# A nanobody against a bacterial DNA-binding protein

The target, a DNA-binding protein from Pseudomonadota (possibly one domain of it): MMQTVSIPPNLAEISKGRDHIQTAEVARITNHKPQTVRKSYCMTGAYFGIRPLKLGNRLLWPVADIAKLLNGGVAQ

The starting nanobody: QVQLQESGGGLVQAGGSLRLSCAVSGISASSAYMYWYRQAPGKQRELVAIIGRSGGTDYADSAKGRFTISRDNTKNTVYLQMDNLKPEDTAVYYCNAYDGLSEYWGQGTQVTVSS

Predicted structure:
């Protein structure tokens, strides 16, 4: 209600106004290899508690959730 | 109470068109990630189309070029325009909303495409 999730500048640059990003972009913004993100998803269905959508063969990660991760839980 | 109500399904001949509507109440459709899924008999539910908070859209390959997701903020309603329908599009279509915390589903609307 009173708080909004801000989009960190580096995420804003990578996402380019999109609402979902792909696994490679999540890996890049979190300074991990794409295989690390894929392994977490394979083992737990999530990456740092974020559950992606599956669109055909693609995993799509909501930018709002990535922003919350990058902000360290600053906004809800 | 958040509710999603789909409508506009029905029987249509191959090559025809249908427009599905998802009336949203309890939240603003523009403040949520909005999705259309479908589930054909004997198959898993699959994501067909996305419209995000920013209005950006994406589609499954099977829908691209034939289906269009859109939102009318004044009616708080999300649409799926389906053109050039094929028998393989036969399914129950579901509206789905994610507001960053909770996920909401409609009851589904049946689309049947005859050859």

Numbering runs sequentially along each chain, without an antibody scheme. Every structure and binding outcome here is a computational estimate, and none has been measured.

The binder's CDR1 and CDR2 loops meet the target around its loop residues Asp19 and His20. Binder Leu47, in the framework, rests on the target's strand residues Leu53 and Leu55, while CDR3 reaches a target helix carrying Asp65 and Lys68. All mutations are in the binder, each made on the incumbent, the best design so far.

## CDR3 and the CDR1 tyrosines

Q: What does Asp99 to Trp do?

A: This mutant is expected to be a much weaker binder. Asp99, in CDR3, has no stable contact with the target, and the mutant cannot be placed reliably, so contacts do not explain the drop.

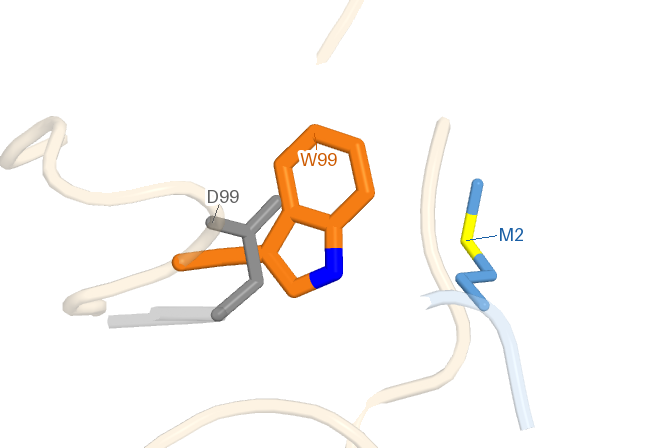
Asp99 to Trp near target Met2, with the old side chain gray, the new one orange and the target blue. Here and below, any dashes link polar atoms that lie close in one sampled model; the text goes by what most predictions agree on, which may be fewer bonds.

Q: What if Asp99 to Trp comes with Tyr33 to Arg, Gly56 to Tyr and Glu103 to Asp?

A: A weaker binder is expected, with uncertain geometry. In the incumbent, Tyr33 lies against target Asp19, His20, Pro62 and Ala64, and hydrogen bonds to the Ala64 backbone. Flexible arginine may cover that surface less well than a ring, though its effect is not isolated.

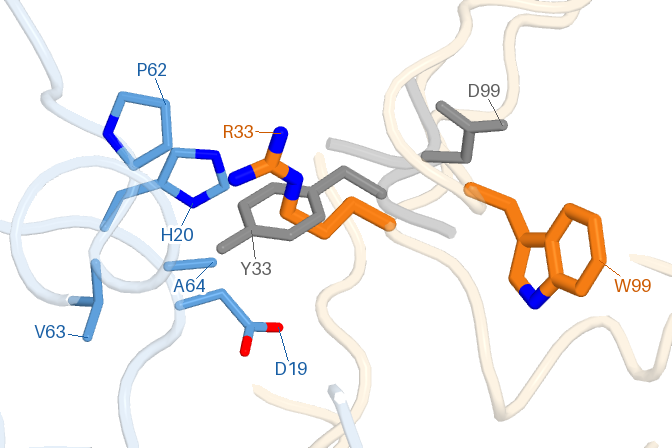
Tyr33 to Arg and Asp99 to Trp, with target Asp19, His20, Pro62 and Ala64.

Q: How do Tyr33 to His, Tyr35 to Phe, Gly56 to Leu and Gly100 to Ala fare together?

A: They are expected to give a much weaker binder. Binder Tyr35 normally touches target His20 and Leu53 and hydrogen bonds to the histidine. Both CDR1 replacements stay aromatic but lack a hydroxyl, a possible cost, although their own contacts are unresolved.

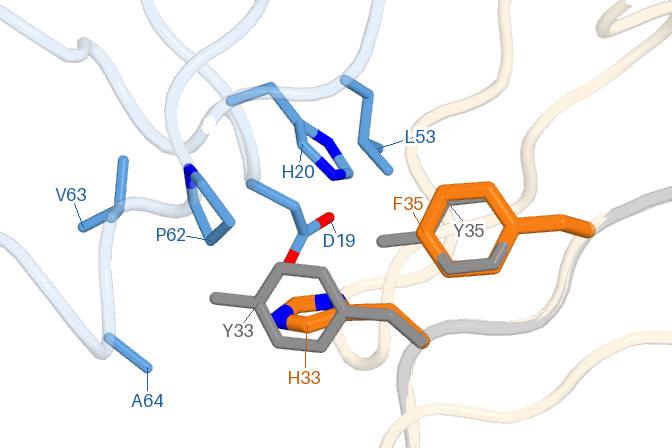
Tyr33 to His and Tyr35 to Phe laid onto the incumbent's pose, by target His20, Leu53 and Ala64.

Q: And Tyr33 to His with Tyr35 to Phe, leaving the glycines alone?

A: This too is expected to be a much weaker binder, with no dependable pose. The CDR1 pair is therefore enough for a large loss. An aromatic ring alone apparently does not suffice at one or both positions, perhaps because tyrosine's reach and hydrogen bonding matter.

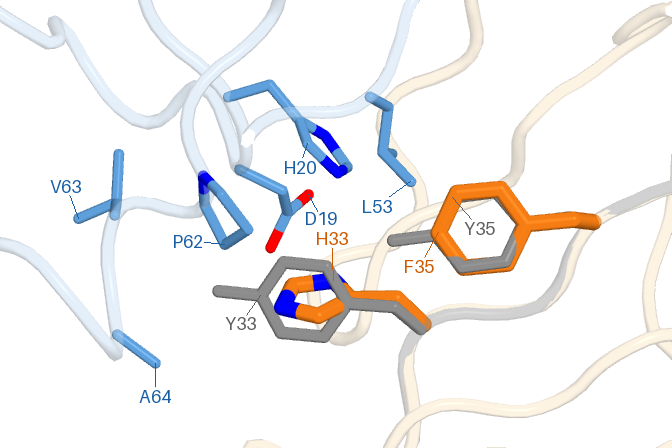
Tyr33 to His and Tyr35 to Phe overlaid on the incumbent's pose, near target Asp19, His20 and Pro62.

Q: What comes of Tyr33 to Arg with Ser102 to Arg?

A: The expectation is a much weaker binder, and its placement is unclear. Binder Ser102 has no lasting contact to lose, which casts suspicion on removing the Tyr33 ring, though the added positive charge could also matter.

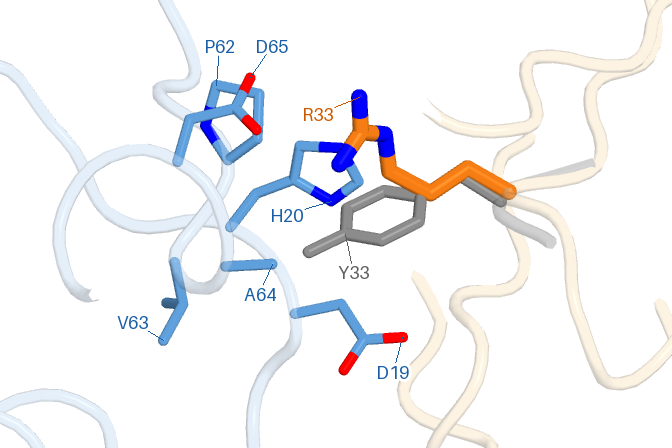
Tyr33 to Arg beside target Asp19, His20, Pro62 and Asp65.

Q: What about Tyr33 to Arg and Ser102 to Arg, plus Ser54 to Tyr and Gly56 to Tyr?

A: Again a much weaker binder is expected. Binder Ser54, in CDR2, hydrogen bonds to target Asp19 and the backbone of target Gly17, while binder Gly56 only grazes Asp19. Bulky rings may fit poorly here, but no trustworthy pose shows this.

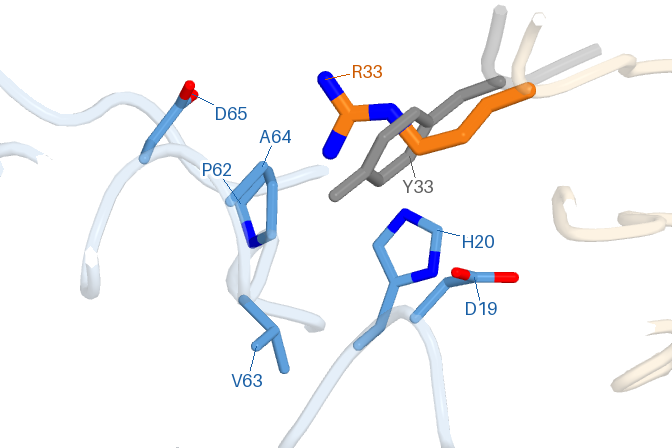
Tyr33 to Arg among target Asp19, His20, Ala64 and Asp65.

## Polar contacts across the target's helix, loop and strands

Q: What happens with Tyr98 to Lys?

A: It is expected to be a weaker binder. Tyr98, in CDR3, leans on target Asp65 and hydrogen bonds to it. Lysine could in principle form a salt bridge there, but no reliable arrangement emerges, suggesting that opposite charge does not replace the ring and hydroxyl.

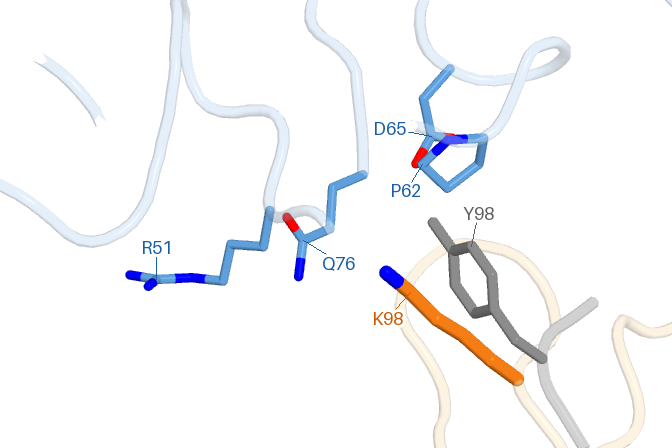
Tyr98 to Lys with target Arg51, Pro62 and Asp65.

Q: How does Tyr35 to Val with Gly52 to Arg compare?

A: The pair is expected to make a much weaker binder, whose contacts cannot be assigned. Valine lacks the reach and hydroxyl that Tyr35 offers target His20. Arginine also adds bulk and charge in CDR2, where glycine just brushes target Asp19. Either could be responsible.

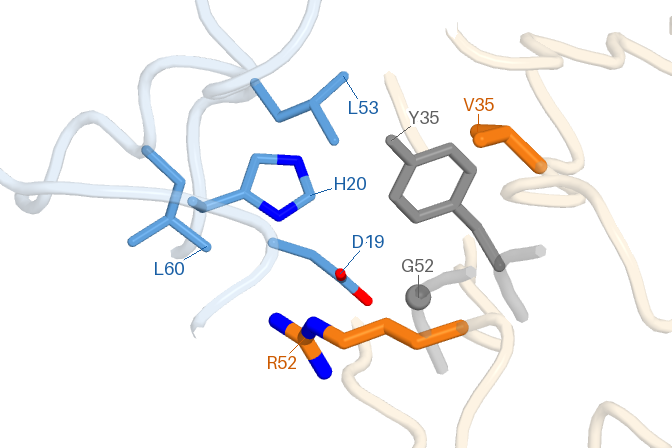
Tyr35 to Val and Gly52 to Arg near target Asp19, His20 and Leu53.

Q: What follows from Ser54 to Leu and Tyr98 to Trp?

A: A much weaker binder is expected. Both mutations replace a hydroxyl-bearing residue with a larger, greasier one next to an acid, target Asp19 and Asp65 respectively. Lost hydrogen bonds are a plausible cause, though the new geometry is unknown.

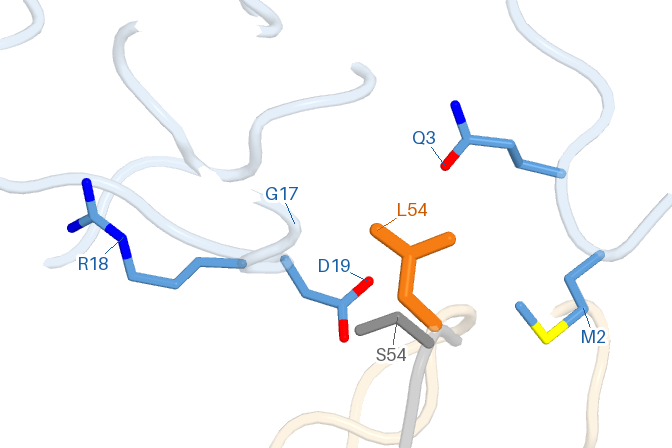
Ser54 to Leu by target Gly17, Arg18 and Asp19.

Q: What of Tyr33 to Asp, Tyr35 to Pro, Gly52 to Ala and Ser54 to Thr?

A: This mutant is expected to be a much weaker binder, and it finds no convincing pose. The CDR2 changes are chemically modest, but CDR1 loses both rings against target His20. Aspartate may also repel target Asp19, and proline may distort the binder's backbone.

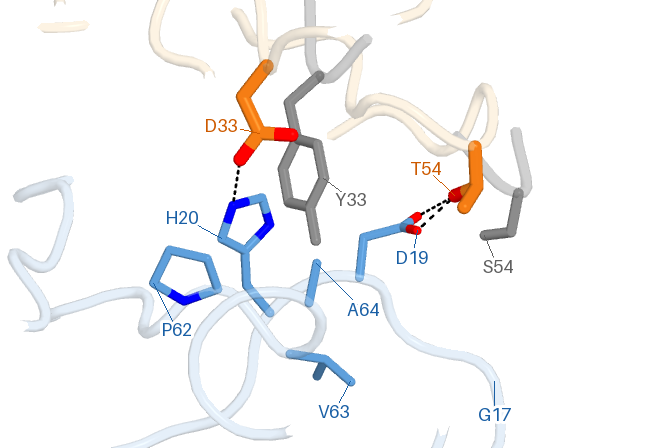
Tyr33 to Asp and Ser54 to Thr with target Gly17, Asp19, His20 and Pro62.

Q: How do Tyr33 to Ile and Asp58 to Gly fare?

A: They are expected to yield a much weaker binder, of uncertain orientation. Binder Asp58 touches target Leu55 and forms a salt bridge with target Arg58. Glycine cannot keep that bridge, and isoleucine cannot supply tyrosine's side-chain hydrogen bond, so both may contribute.

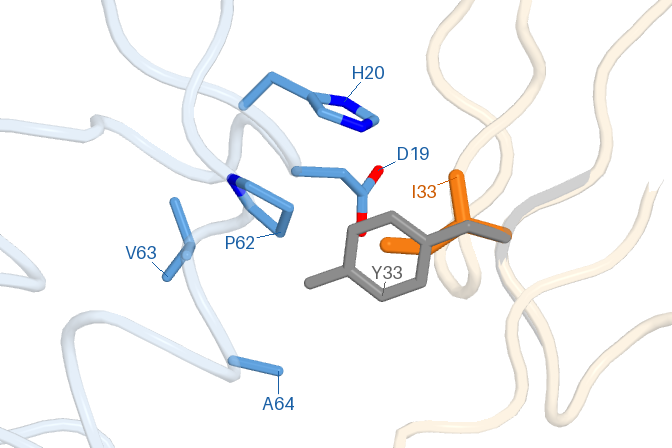
Tyr33 to Ile laid onto the incumbent's pose, by target His20, Pro62 and Ala64.

Q: And Tyr35 to Pro with Ser54 to Leu?

A: A weaker binder is expected, so the starting design remains the incumbent. Neither new side chain can make the old hydrogen bonds to the target's Gly17 to His20 stretch. Without a clear pose, it is unexplained why the loss is milder than in other mutants carrying either change.

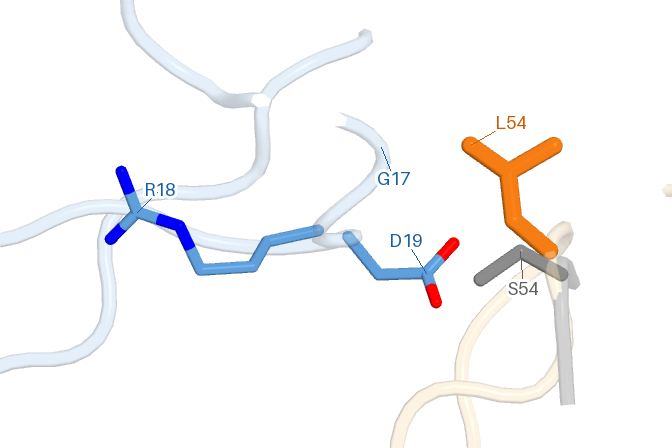
Ser54 to Leu alongside target Gly17, Arg18 and Asp19.

## Around target Met2, Lys68 and Asp19

Q: What do Ser31 to Asn and Gly100 to Thr do?

A: The mutant is expected to be a stronger binder, and both mutations carry forward. In CDR1, Ser31 has no steady partner, whereas Asn31 rests against target Met2. Binder Thr100 keeps glycine's backbone hydrogen bond to target Lys68. The gain may come from widening the interface while preserving its center, but neither mutation is tested alone.

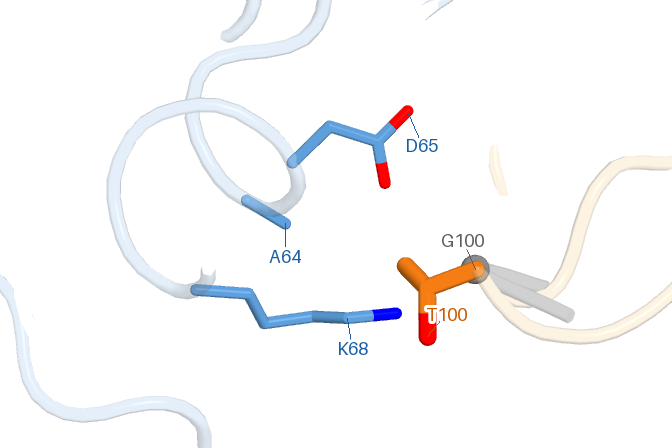
Gly100 to Thr with target Ala64, Asp65 and Lys68.

Q: What does Thr100 to His do to this incumbent?

A: It is expected to make a much weaker binder. Thr100 bonds to target Lys68 through its backbone, which histidine could also do in principle. The larger ring may sit badly in this version of CDR3, but the model is too uncertain to tell.

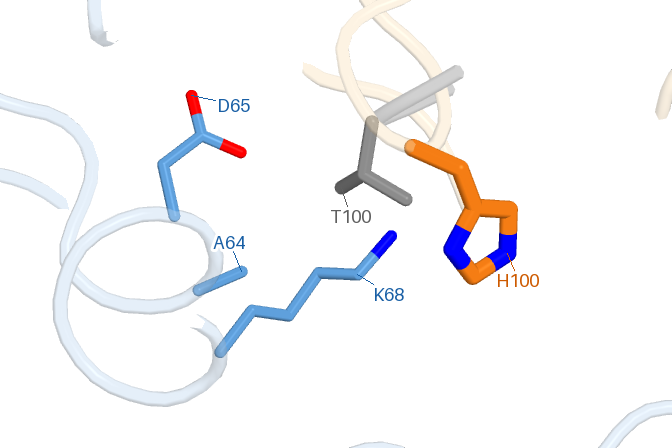
Thr100 to His facing target Ala64, Asp65 and Lys68.

Q: What about Gly52 to Glu?

A: This is expected to be a much stronger binder, and it becomes the incumbent. Where glycine hardly meets target Asp19, glutamate lies against target Arg18 and Asp19, and hydrogen bonds to the target's His20 side chain and Asp19 and His20 backbone. These bonds apparently outweigh having two acids close together.

Nearby, binder Arg53 gains packing and a salt bridge with target Asp19, perhaps offsetting the repulsion. Binder Tyr98 also gains a hydrogen bond to target Lys68. In exchange, binder Ser54 loses its backbone bond to target Asp19, and binder Tyr33 its packing on target Ala64.

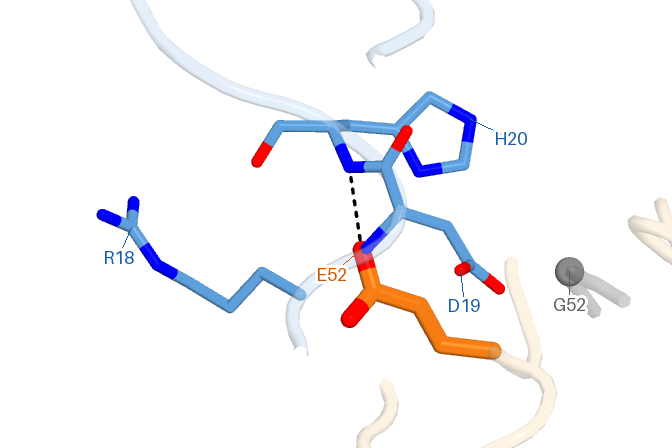
Gly52 to Glu with target Arg18, Asp19 and His20.

## The Ala64 surface and the target's N-terminus

Q: How do Tyr33 to Gln, Arg53 to Lys, Asp58 to Tyr and Thr100 to Leu compare?

A: A much weaker binder is expected. Binder Lys53 and Leu100 keep their predecessors' contacts. Binder Gln33 gains a hydrogen bond to target His20 but loses target Pro62 and the bond to the Ala64 backbone. Binder Tyr58 trades the salt bridge with target Arg58 for contact with target Leu60, and binder Tyr98 loses its bond to target Lys68. The losses at binder positions 33 and 58 are plausible causes, though neither is isolated.

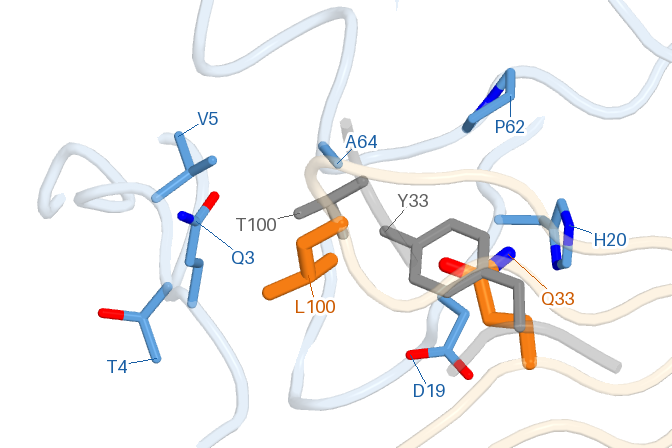
Tyr33 to Gln and Thr100 to Leu near target Val5, His20, Pro62 and Ala64.

Q: What results from Gly56 to Ser, Asp99 to Trp, Thr100 to His and Glu103 to Asn?

A: The mutant is expected to be a stronger binder, and all four mutations are kept. Binder His100 leaves target Ala64 and Lys68 for target Thr4, and binder Trp99 skims target Met2. The new Ser56 and Asn103 make no persistent contact. Binder Tyr33 adds packing on target Gln3 and Ala64, as does binder Leu101 on target Val5. Binder Glu52 loses contact with target Arg18, and binder Tyr98 its bond to target Lys68.

Trp99 and His100 each lower predicted binding sharply when introduced alone on earlier incumbents. Their effect seems to depend on context, perhaps on CDR3 shifting toward the target's N-terminus.

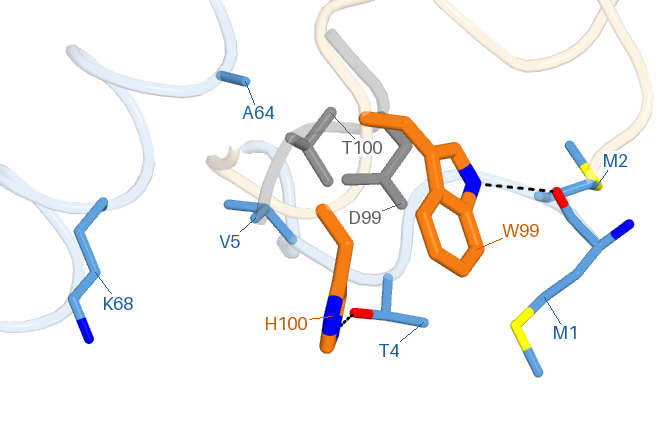
Thr100 to His and Asp99 to Trp with target Met2, Thr4, Val5 and Lys68.

Q: What happens with Tyr33 to Arg and Tyr35 to Ser?

A: The result is expected to be a much weaker binder, so the incumbent stays. No reliable complex emerges, plausibly because the mutant lacks both rings that cover target His20 and its surroundings.

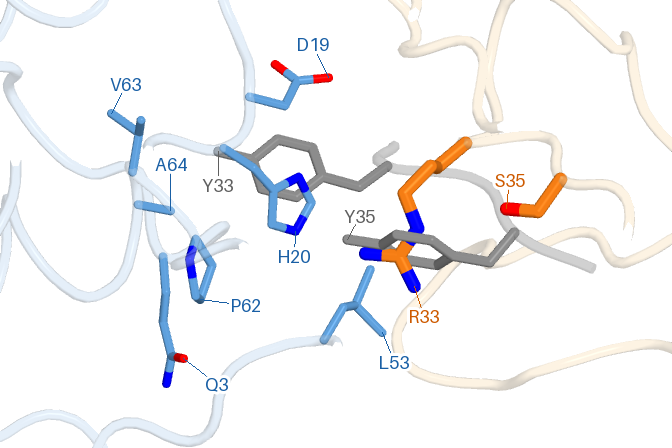
Tyr33 to Arg and Tyr35 to Ser by target Gln3, His20, Leu53 and Pro62.

## The whole interface

The best design overall: QVQLQESGGGLVQAGGSLRLSCAVSGISASNAYMYWYRQAPGKQRELVAIIERSGSTDYADSAKGRFTISRDNTKNTVYLQMDNLKPEDTAVYYCNAYWHLSNYWGQGTQVTVSS

It carries Ser31 to Asn, Gly52 to Glu, Gly56 to Ser, Asp99 to Trp, Gly100 to His and Glu103 to Asn. It is expected to be a much stronger binder than the start, and its interface is modelled with confidence.

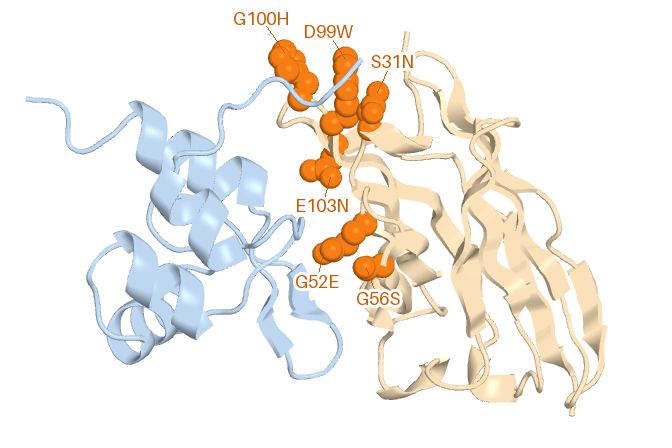
The final complex, with the target pale blue, the binder pale orange and side chains that differ from the start as orange spheres.

The predictions favor a binder that surrounds target Asp19 and His20 with hydrogen-bonding side chains: tyrosines at 33 and 35, a positive residue at 53, and glutamate at 52, the only gain traced to a single mutation. They also favor keeping binder Asp58 opposite target Arg58 and binder Tyr98 on target Asp65. Binder Leu47 supplies hydrophobic packing, though it is never varied.

At the edge, the favored design reaches the target's N-terminus through binder Asn31, His100 and Leu101, with His100 and Trp99 supported only in combination with other changes. The predictions disfavor every mutant that replaces binder Tyr33, Tyr35 or Tyr98, even with another aromatic ring or a seemingly complementary charge.